Designing a minibinder against a Myxococcota peptide deformylase

Target, peptide deformylase from Myxococcota: MAIHTILQYPDQRLRQEAAPIETITPEIHQLIDDMAETMYSASGAGLAATQIGKPLQLFLVDTAEEHQKSDLRTFINPVILSKEGVINSTEGCLSFPGARVNIDRAASIVVQAQDRQGNAFELTASGFLAIAIQHEYDHLTGTLIIDRVGPLQKRMLHRKMITRSVNHSTNQYPNHVVGISRAFM

Starting design, a minibinder of 63 residues: MSERIREARRRMYERRRFLALLGLPPDGDRSDEYPEALERLVAEGRLSPEEAEYFRRLLRERR

Modelled complex:
Amino acid sequence: MAIHTILQYPDQRLRQEAAPIETITPEIHQLIDDMAETMYSASGAGLAATQIGKPLQLFLVDTAEEHQKSDLRTFINPVILSKEGVINSTEGCLSFPGARVNIDRAASIVVQAQDRQGNAFELTASGFLAIAIQHEYDHLTGTLIIDRVGPLQKRMLHRKMITRSVNHSTNQYPNHVVGISRAFM
Amino acid sequence: MSERIREARRRMYERRRFLALLGLPPDGDRSDEYPEALERLVAEGRLSPEEAEYFRRLLRERR
């Protein structure tokens, strides 16, 4: 059982197309558990397997608040069947530390997937849950938040991430610090 | 959910509460801002030096 390194932009592995999971093996269950621990340790509300270098159609979300019971959800081989409405979100991503961008998302979605036991389910989601699912779904096709903003914002974010990567390598603190973000994926 | 995963979730909220006390956003990658804030809280008597060291370790995990 291990915490995985979360890949950071511009790591090209973030651009890989995720492969379907054909069989939910004990290794897949272990990966799900490792991803959950990794997600929470990074203070994320979601994590896609692509973000830890596993190009598989798998992501987790938990959009519950501190005083709510945890709502950890597993999405295996997800398909967004429909989208309705538009909502503007302010999103961060564990693969873009320190960045927040404004993105238009569908306000409501219907998603079909399998849970960790392989049982098919269909979910109608809205609000933050819908935003989180769409964010993680993008990772499975190598789509990143930098692709969802206009050209000026894209250039600014790219430069920010490149400058951050250089500065980060010379910092005064140990390199194992896990970022803290309430709303990010 | 295993105890390890529950503990990771619990620590997540501890980090978020502490960042709020520092007046910092819950974003995980403001690590270059918190050393000054921790020093200020210790100087004001609002944290002990031991508490500040614990929170330095806790916040350092996201770099």

The site centred on a target helix carrying Glu37 and Tyr40, the adjoining loop at Ser43, and an acidic loop containing Asp62, Glu65 and Glu66. The binder laid its first helix across this surface, with Arg4, Arg9 and Arg17 forming salt bridges to target carboxylates, and Ile5 and Met12 resting against target Tyr40. Every structure here was predicted and every outcome inferred from those predictions, with nothing measured. Each trial made substitutions in the running best, initially the starting design.

1. Y13F/G28F/D29W/E36H ranked higher than the start and became the running best. In the binder's loop, Asp29 had paired with target Arg164; in the shifted pose, Trp29 lay against target Ser41 and Ala42 and hydrogen-bonded to Ser43. Binder Phe28 reached target Tyr173, while binder Asp27 and Arg30 gained hydrogen bonds to the target backbone at Gly98 and Leu94, respectively. Binder Phe13 lost the tyrosine's bond to target Ala64, and binder His36 made no lasting contact. The added aromatic surface in the loop plausibly helped, although no substitution was isolated.

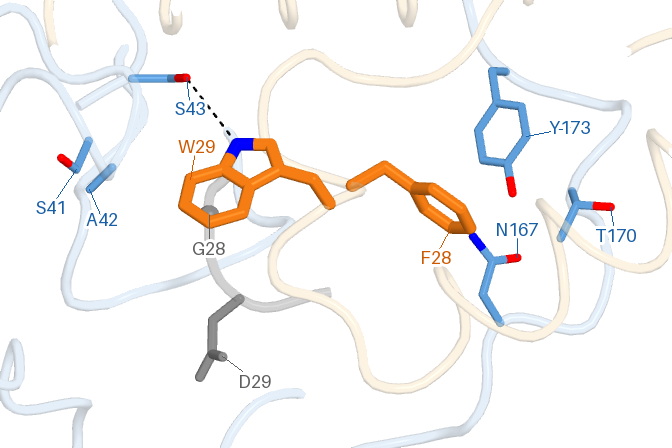
D29W and G28F near target Ser41, Ala42, Ser43 and Tyr173, with the old binder laid onto the new pose, old side chains in gray, new ones in orange and target residues in blue. The close-ups each come from a single predicted structure, whose polar contacts are dashed; some don't hold up in repeat predictions, and the text doesn't count them.

2. M12Y/D32N was far less likely to bind, by the model. Binder Met12 had rested against target Tyr40 and Ser43, whereas Asp32, in the binder's loop, had no regular partner on the target. The variant could not be placed reliably, so the contacts did not reveal whether the new ring, the lost charge or their combination was responsible.

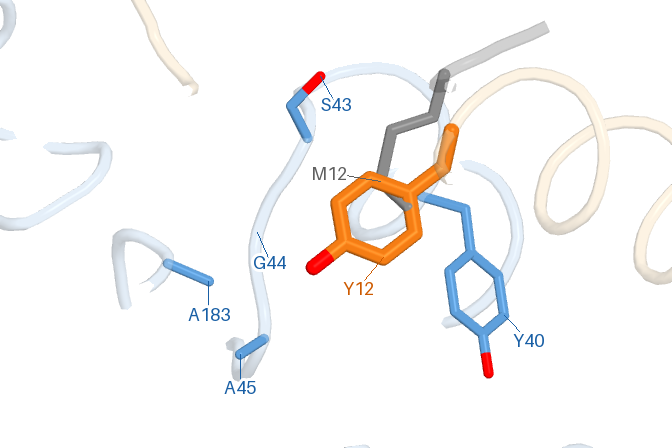
M12Y beside target Tyr40, Ser43 and Gly44.

3. R9Q/G23V/F28K/R40S ranked far lower than the running best. Binder Arg9 had lain against target Tyr40 and Ser70, paired with Asp62, and hydrogen-bonded to the backbone of Glu65 and Gln68. Glutamine, shorter and neutral, would struggle to do all that. The binder also lost the Phe28 ring and changed at two positions outside the interface, so with no dependable pose the blame could not be assigned.

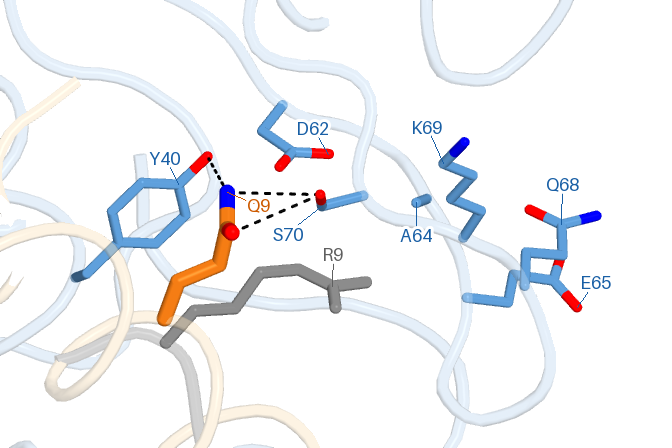
R9Q among target Tyr40, Asp62, Glu65, Gln68 and Ser70.

4. With F13R/R63W, the ranking fell steeply. Binder Phe13 had leaned on target Glu65 and Glu66, while the binder's terminal Arg63 only grazed target Ile3. Arginine might seem a natural partner for those glutamates, but no convincing complex emerged. A ring lying along their side chains may suit this spot better than another charge, though the terminal tryptophan could also have hurt.

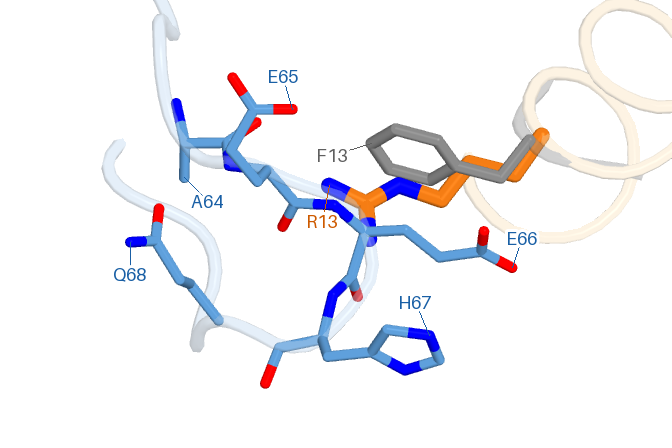
F13R laid onto the earlier design's pose, near target Ala64, Glu65 and Glu66.

5. R9S/F28P also ranked far lower, and its placement on the target was uncertain. Serine at binder position 9 had neither the reach nor the charge to replace the salt bridge to target Asp62. Proline at binder position 28 removed the ring that had met target Tyr173 and would have restricted the loop's backbone. Either could have been costly.

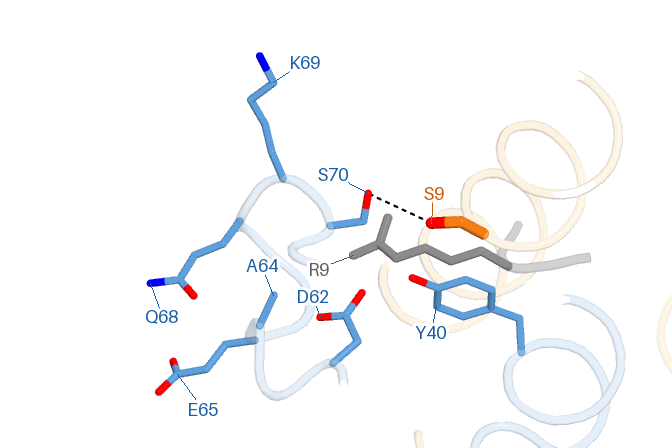
R9S with target Tyr40, Asp62, Glu65 and Ser70.

6. The model judged R9S/M12S much less likely to bind. Binder Arg9 and Met12 had both touched target Tyr40, and serines would leave much of that ring uncovered while giving up the link to target Asp62. That was a reasonable explanation, but the variant offered no trustworthy pose to check it against.

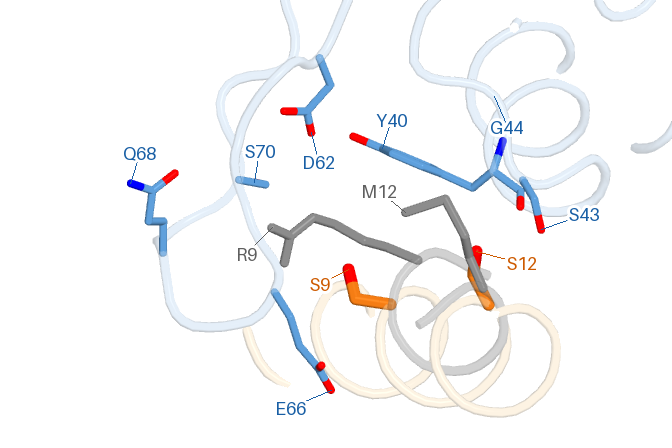
R9S and M12S laid onto the earlier design's pose, around target Tyr40, Ser43 and Asp62.

7. R9Y/R17Y landed far below the running best, without a settled pose. Binder Arg9 and Arg17 had formed salt bridges to target Asp62 and Glu66, respectively. Tyrosines supplied bulk and hydroxyl groups but no positive charge, which suggested that size alone was not enough opposite the acidic loop.

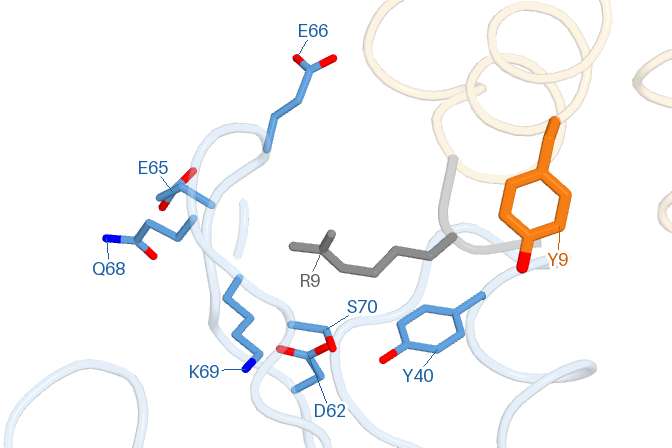
R9Y laid onto the earlier design's pose, near target Tyr40, Asp62 and Glu66.

8. F13Y/R15M/F28R/R46H ranked lower. Binder Arg15 had donated hydrogen bonds to target Ser43 and the backbone of Ser41, which a methionine side chain cannot do. The binder also lost its Phe28 ring, regained its original Tyr13, and changed at position 46, outside the interface. The complex was too uncertain to separate these effects.

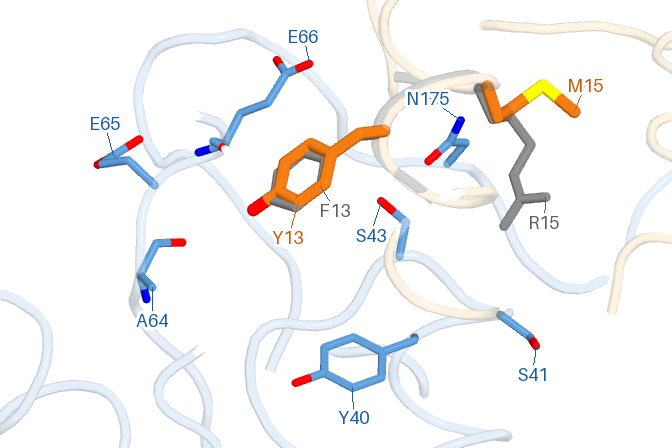
F13Y and R15M with target Ser41, Ser43, Glu65 and Glu66.

9. R4W/D27N/R40K/R63Y was less likely to bind, by the model, and had no well-defined pose. Tryptophan could not preserve the salt bridge from binder Arg4 to target Glu37, and asparagine neutralized binder Asp27, which had bonded to the backbone of target Gly98. These seemed likelier causes than binder positions 40 and 63, which had made little or no contact.

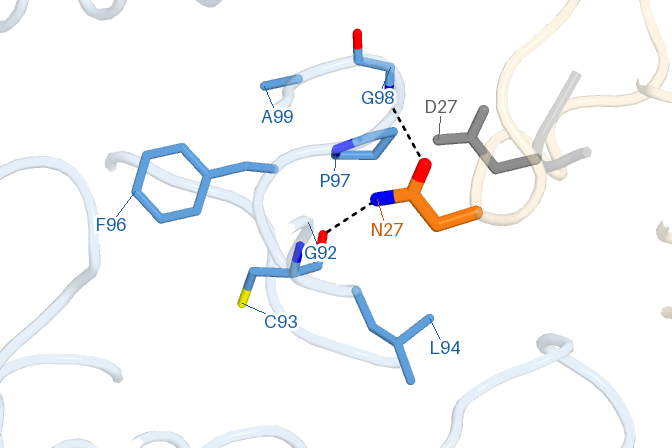
D27N beside target Leu94, Pro97 and Gly98.

10. G23L/P25W lowered the ranking too. Binder Pro25 had sat against target Tyr173, while binder Gly23 had no persistent contact. Glycine and proline often set the shape of a turn, so bulky replacements may have disturbed the loop after the first helix, although the prediction was too unsure to show it.

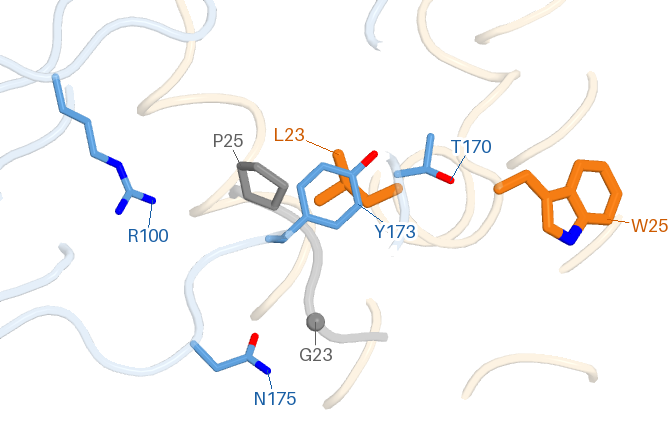
G23L and P25W laid onto the earlier design's pose, near target Arg100, Tyr173 and Asn175.

11. M12Y/Y34F ranked far higher and was carried forward in the new running best. Binder Tyr12 met target Tyr40 and Ser43, as methionine had, while binder Phe34 stayed off the interface. The pose shifted: binder Arg16 traded its bond to target Ser43 for a salt bridge to Glu65, binder Pro25 met target Arg100, and the backbone of binder Pro26 bonded to target Ser43. Binder Arg9 let go of target Gln68, and binder Phe28 of target Tyr173. Since M12Y had also been in trial 2, the accompanying substitution evidently mattered. Either D32N had been harmful, or Y34F helped the binder accommodate the new ring, or both.

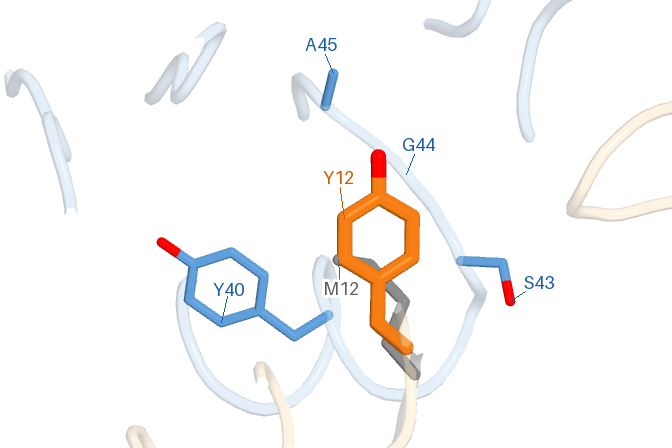
M12Y with target Tyr40, Ser43, Gly44 and Ala45.

12. R9N/R15E was far less likely to bind than the new running best, by the model, which could not place it with confidence. Asparagine removed the charge that binder Arg9 had offered target Asp62. Glutamate replaced binder Arg15, a hydrogen-bond donor to target Ser43 and the backbone of Tyr40 and Ser41, with an acceptor poorly suited to backbone carbonyls.

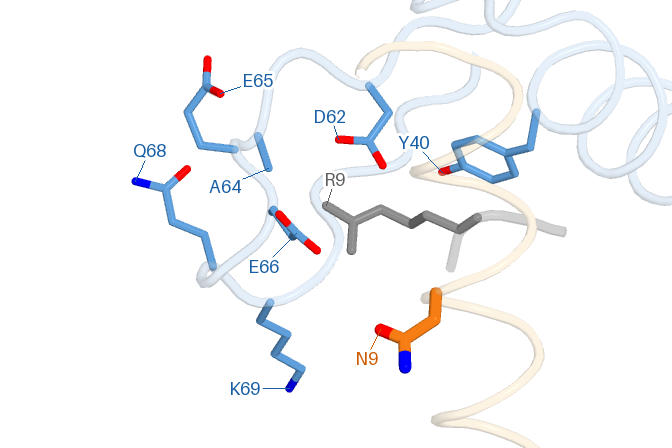
R9N laid onto the earlier design's pose, among target Tyr40, Asp62 and Glu65.

13. F13M/S31N ranked lower. Binder Met13 touched target Glu66 but not Glu65, where phenylalanine had covered both, and binder Asn31 merely brushed target Gly98, where serine had rested on Pro97. As the pose moved, binder Arg16 gained contacts along the acidic loop and took over target Glu66 from binder Arg17. Binder Arg15 lost its bond to target Ser41, and binder Trp29 left target Ala42. The gains apparently did not cover the losses.

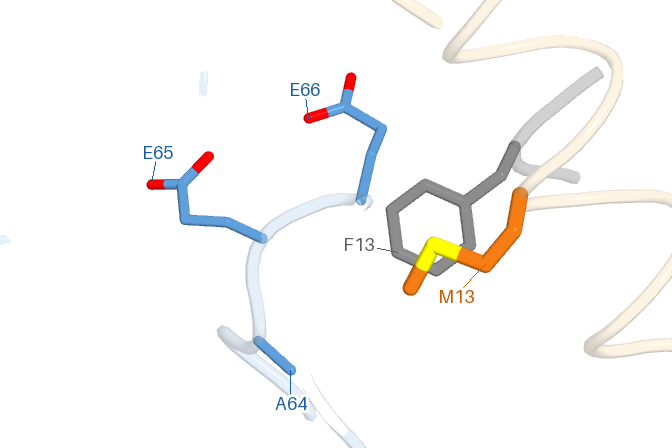
F13M next to target Ala64, Glu65 and Glu66.

14. M1Y/R15F/R16G/L24A dropped far down the ranking and gave no reliable complex. It removed the hydrogen-bonding group of binder Arg15 and the charge that paired binder Arg16 with target Glu65, and glycine may have weakened the helix as well. Binder Met1 had lain against target Ser70 and Leu72, and whether tyrosine could do so remained open. Binder Leu24 had made no consistent contact.

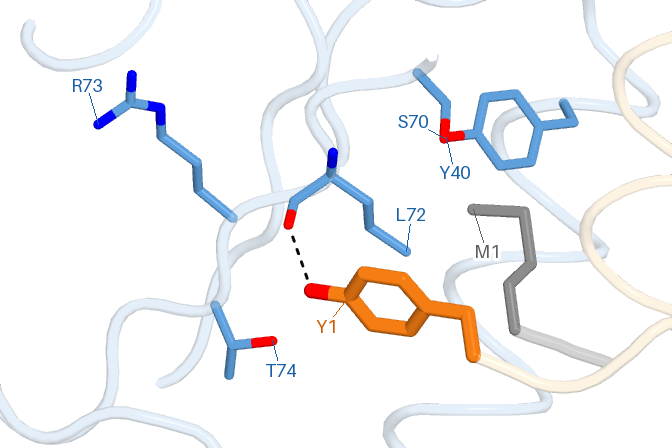
M1Y near target Tyr40, Ser70 and Leu72.

15. F13Y/D27W was much less likely to bind, by the model. Binder Trp27 gave up a salt bridge to target Arg100 and instead spread over that residue, Val178, Ser181 and Phe184. Binder Tyr13 hydrogen-bonded to target Asp62, while in the shifted pose binder Arg9 lost its salt bridge to that carboxylate. Binder Met1 also left target Leu72, and binder Arg15 lost its bond to target Ser41. The fresh contacts seemed a poor exchange for the established charge pairs.

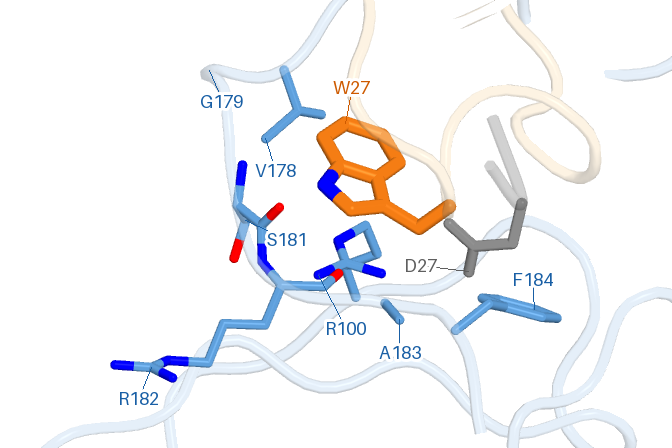
D27W with the old binder laid onto the new pose, near target Arg100, Val178, Ser181 and Phe184.

16. L24F/D27E/R30K/E33W ranked far lower, with its pose unresolved. Tryptophan removed the charge that paired binder Glu33 with target Lys160. D27E kept its charge but lengthened the side chain facing target Arg100, and R30K replaced an arginine that had touched target Ala42 and Pro97 and bonded to the backbone of Leu94. Geometry may have mattered here as well as charge.

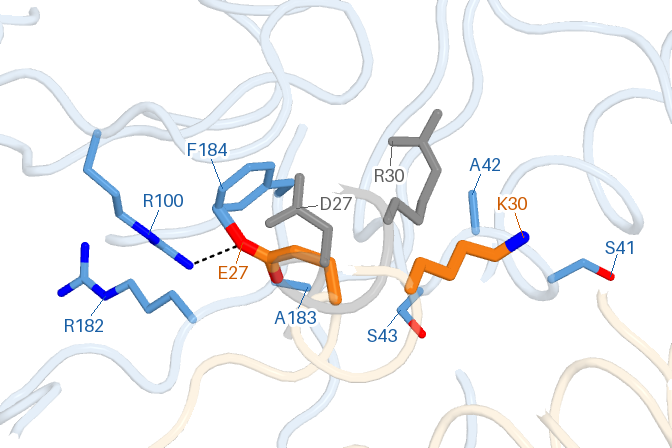
D27E and R30K with target Ala42, Ser43 and Arg100.

17. For Y12Q/F13H/P26T/P35V, the predicted chance of binding was far lower, and no clear pose formed. Binder Tyr12 and Phe13, which had covered target Tyr40, Ser43, Glu65 and Glu66, became smaller and more polar. The binder also lost Pro26, whose backbone had bonded to target Ser43, and Pro35 in its second helix. Poorer packing and a looser backbone were both plausible causes.

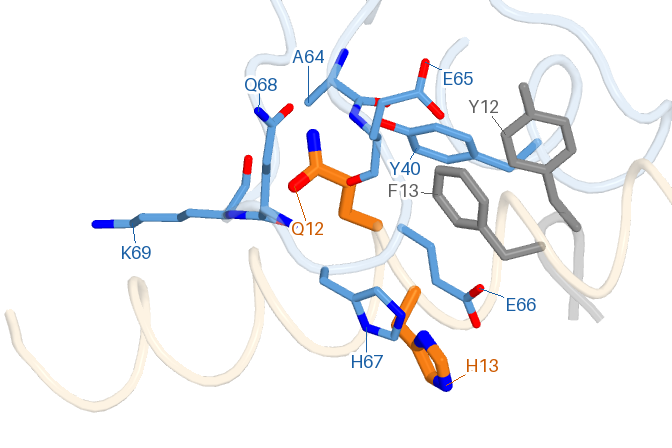
Y12Q and F13H laid onto the earlier design's pose, near target Tyr40, Glu65 and Glu66.

18. L21A/Y54F ranked higher and became the running best. Binder Ala21, in the first helix, just grazed target Asn175, where leucine had made no sustained contact. Position 54, in the binder's third helix, stayed out of the interface. The pose shifted, but the contacts of the substituted residues did not explain the gain.

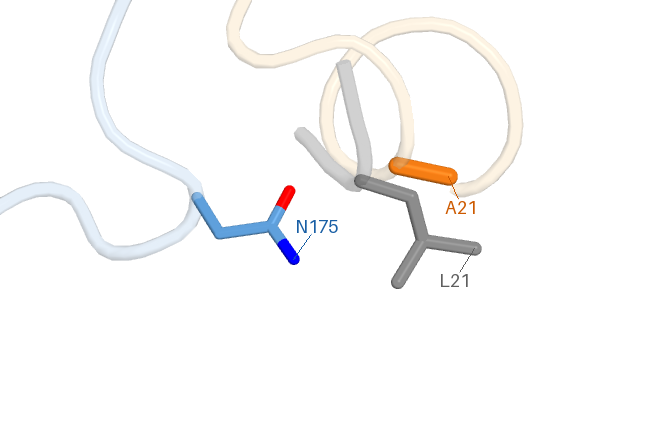
L21A beside target Asn175.

The best design overall came from trial 18, carried M12Y/Y13F/L21A/G28F/D29W/Y34F/E36H/Y54F, and ranked far higher than the start, with a confidently predicted interface.

Final design: MSERIREARRRYFERRRFLAALGLPPDFWRSDEFPHALERLVAEGRLSPEEAEFFRRLLRERR

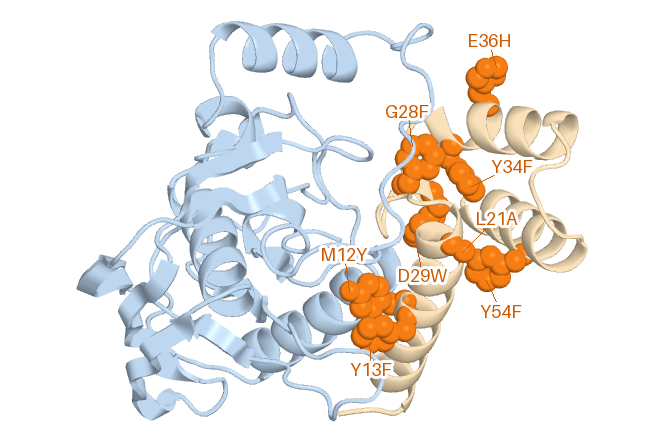
The whole final complex, with the target in pale blue, the binder in pale orange and side chains that differ from the start as orange spheres.

Against this target, the predictions favored a first helix rich in arginine. Binder Arg9 paired with target Asp62 and bonded to the nearby backbone, while binder Arg4, Arg16 and Arg17 met target Glu37, Glu65 and Glu66, respectively. Binder Arg15 supplied hydrogen bonds around target Ser41 and Ser43. Between these charges, the favored design set binder Ile5 and Tyr12 against target Tyr40, and binder Phe13 along target Glu65 and Glu66. The binder's Tyr12 was favored together with Y34F, but not with D32N.

Beyond that helix, the predictions favored binder Pro25 against target Arg100, binder Pro26 and Trp29 at target Ser43, binder Arg30 and Ser31 against target Pro97, and binder Glu33 opposite target Lys160. They disfavored variants that replaced the interface arginines, put smaller polar residues at binder position 12, exchanged binder Phe13, removed the loop prolines or traded salt bridges for bulk. Because substitutions always came in groups, these preferences were better supported as a pattern than for any single residue.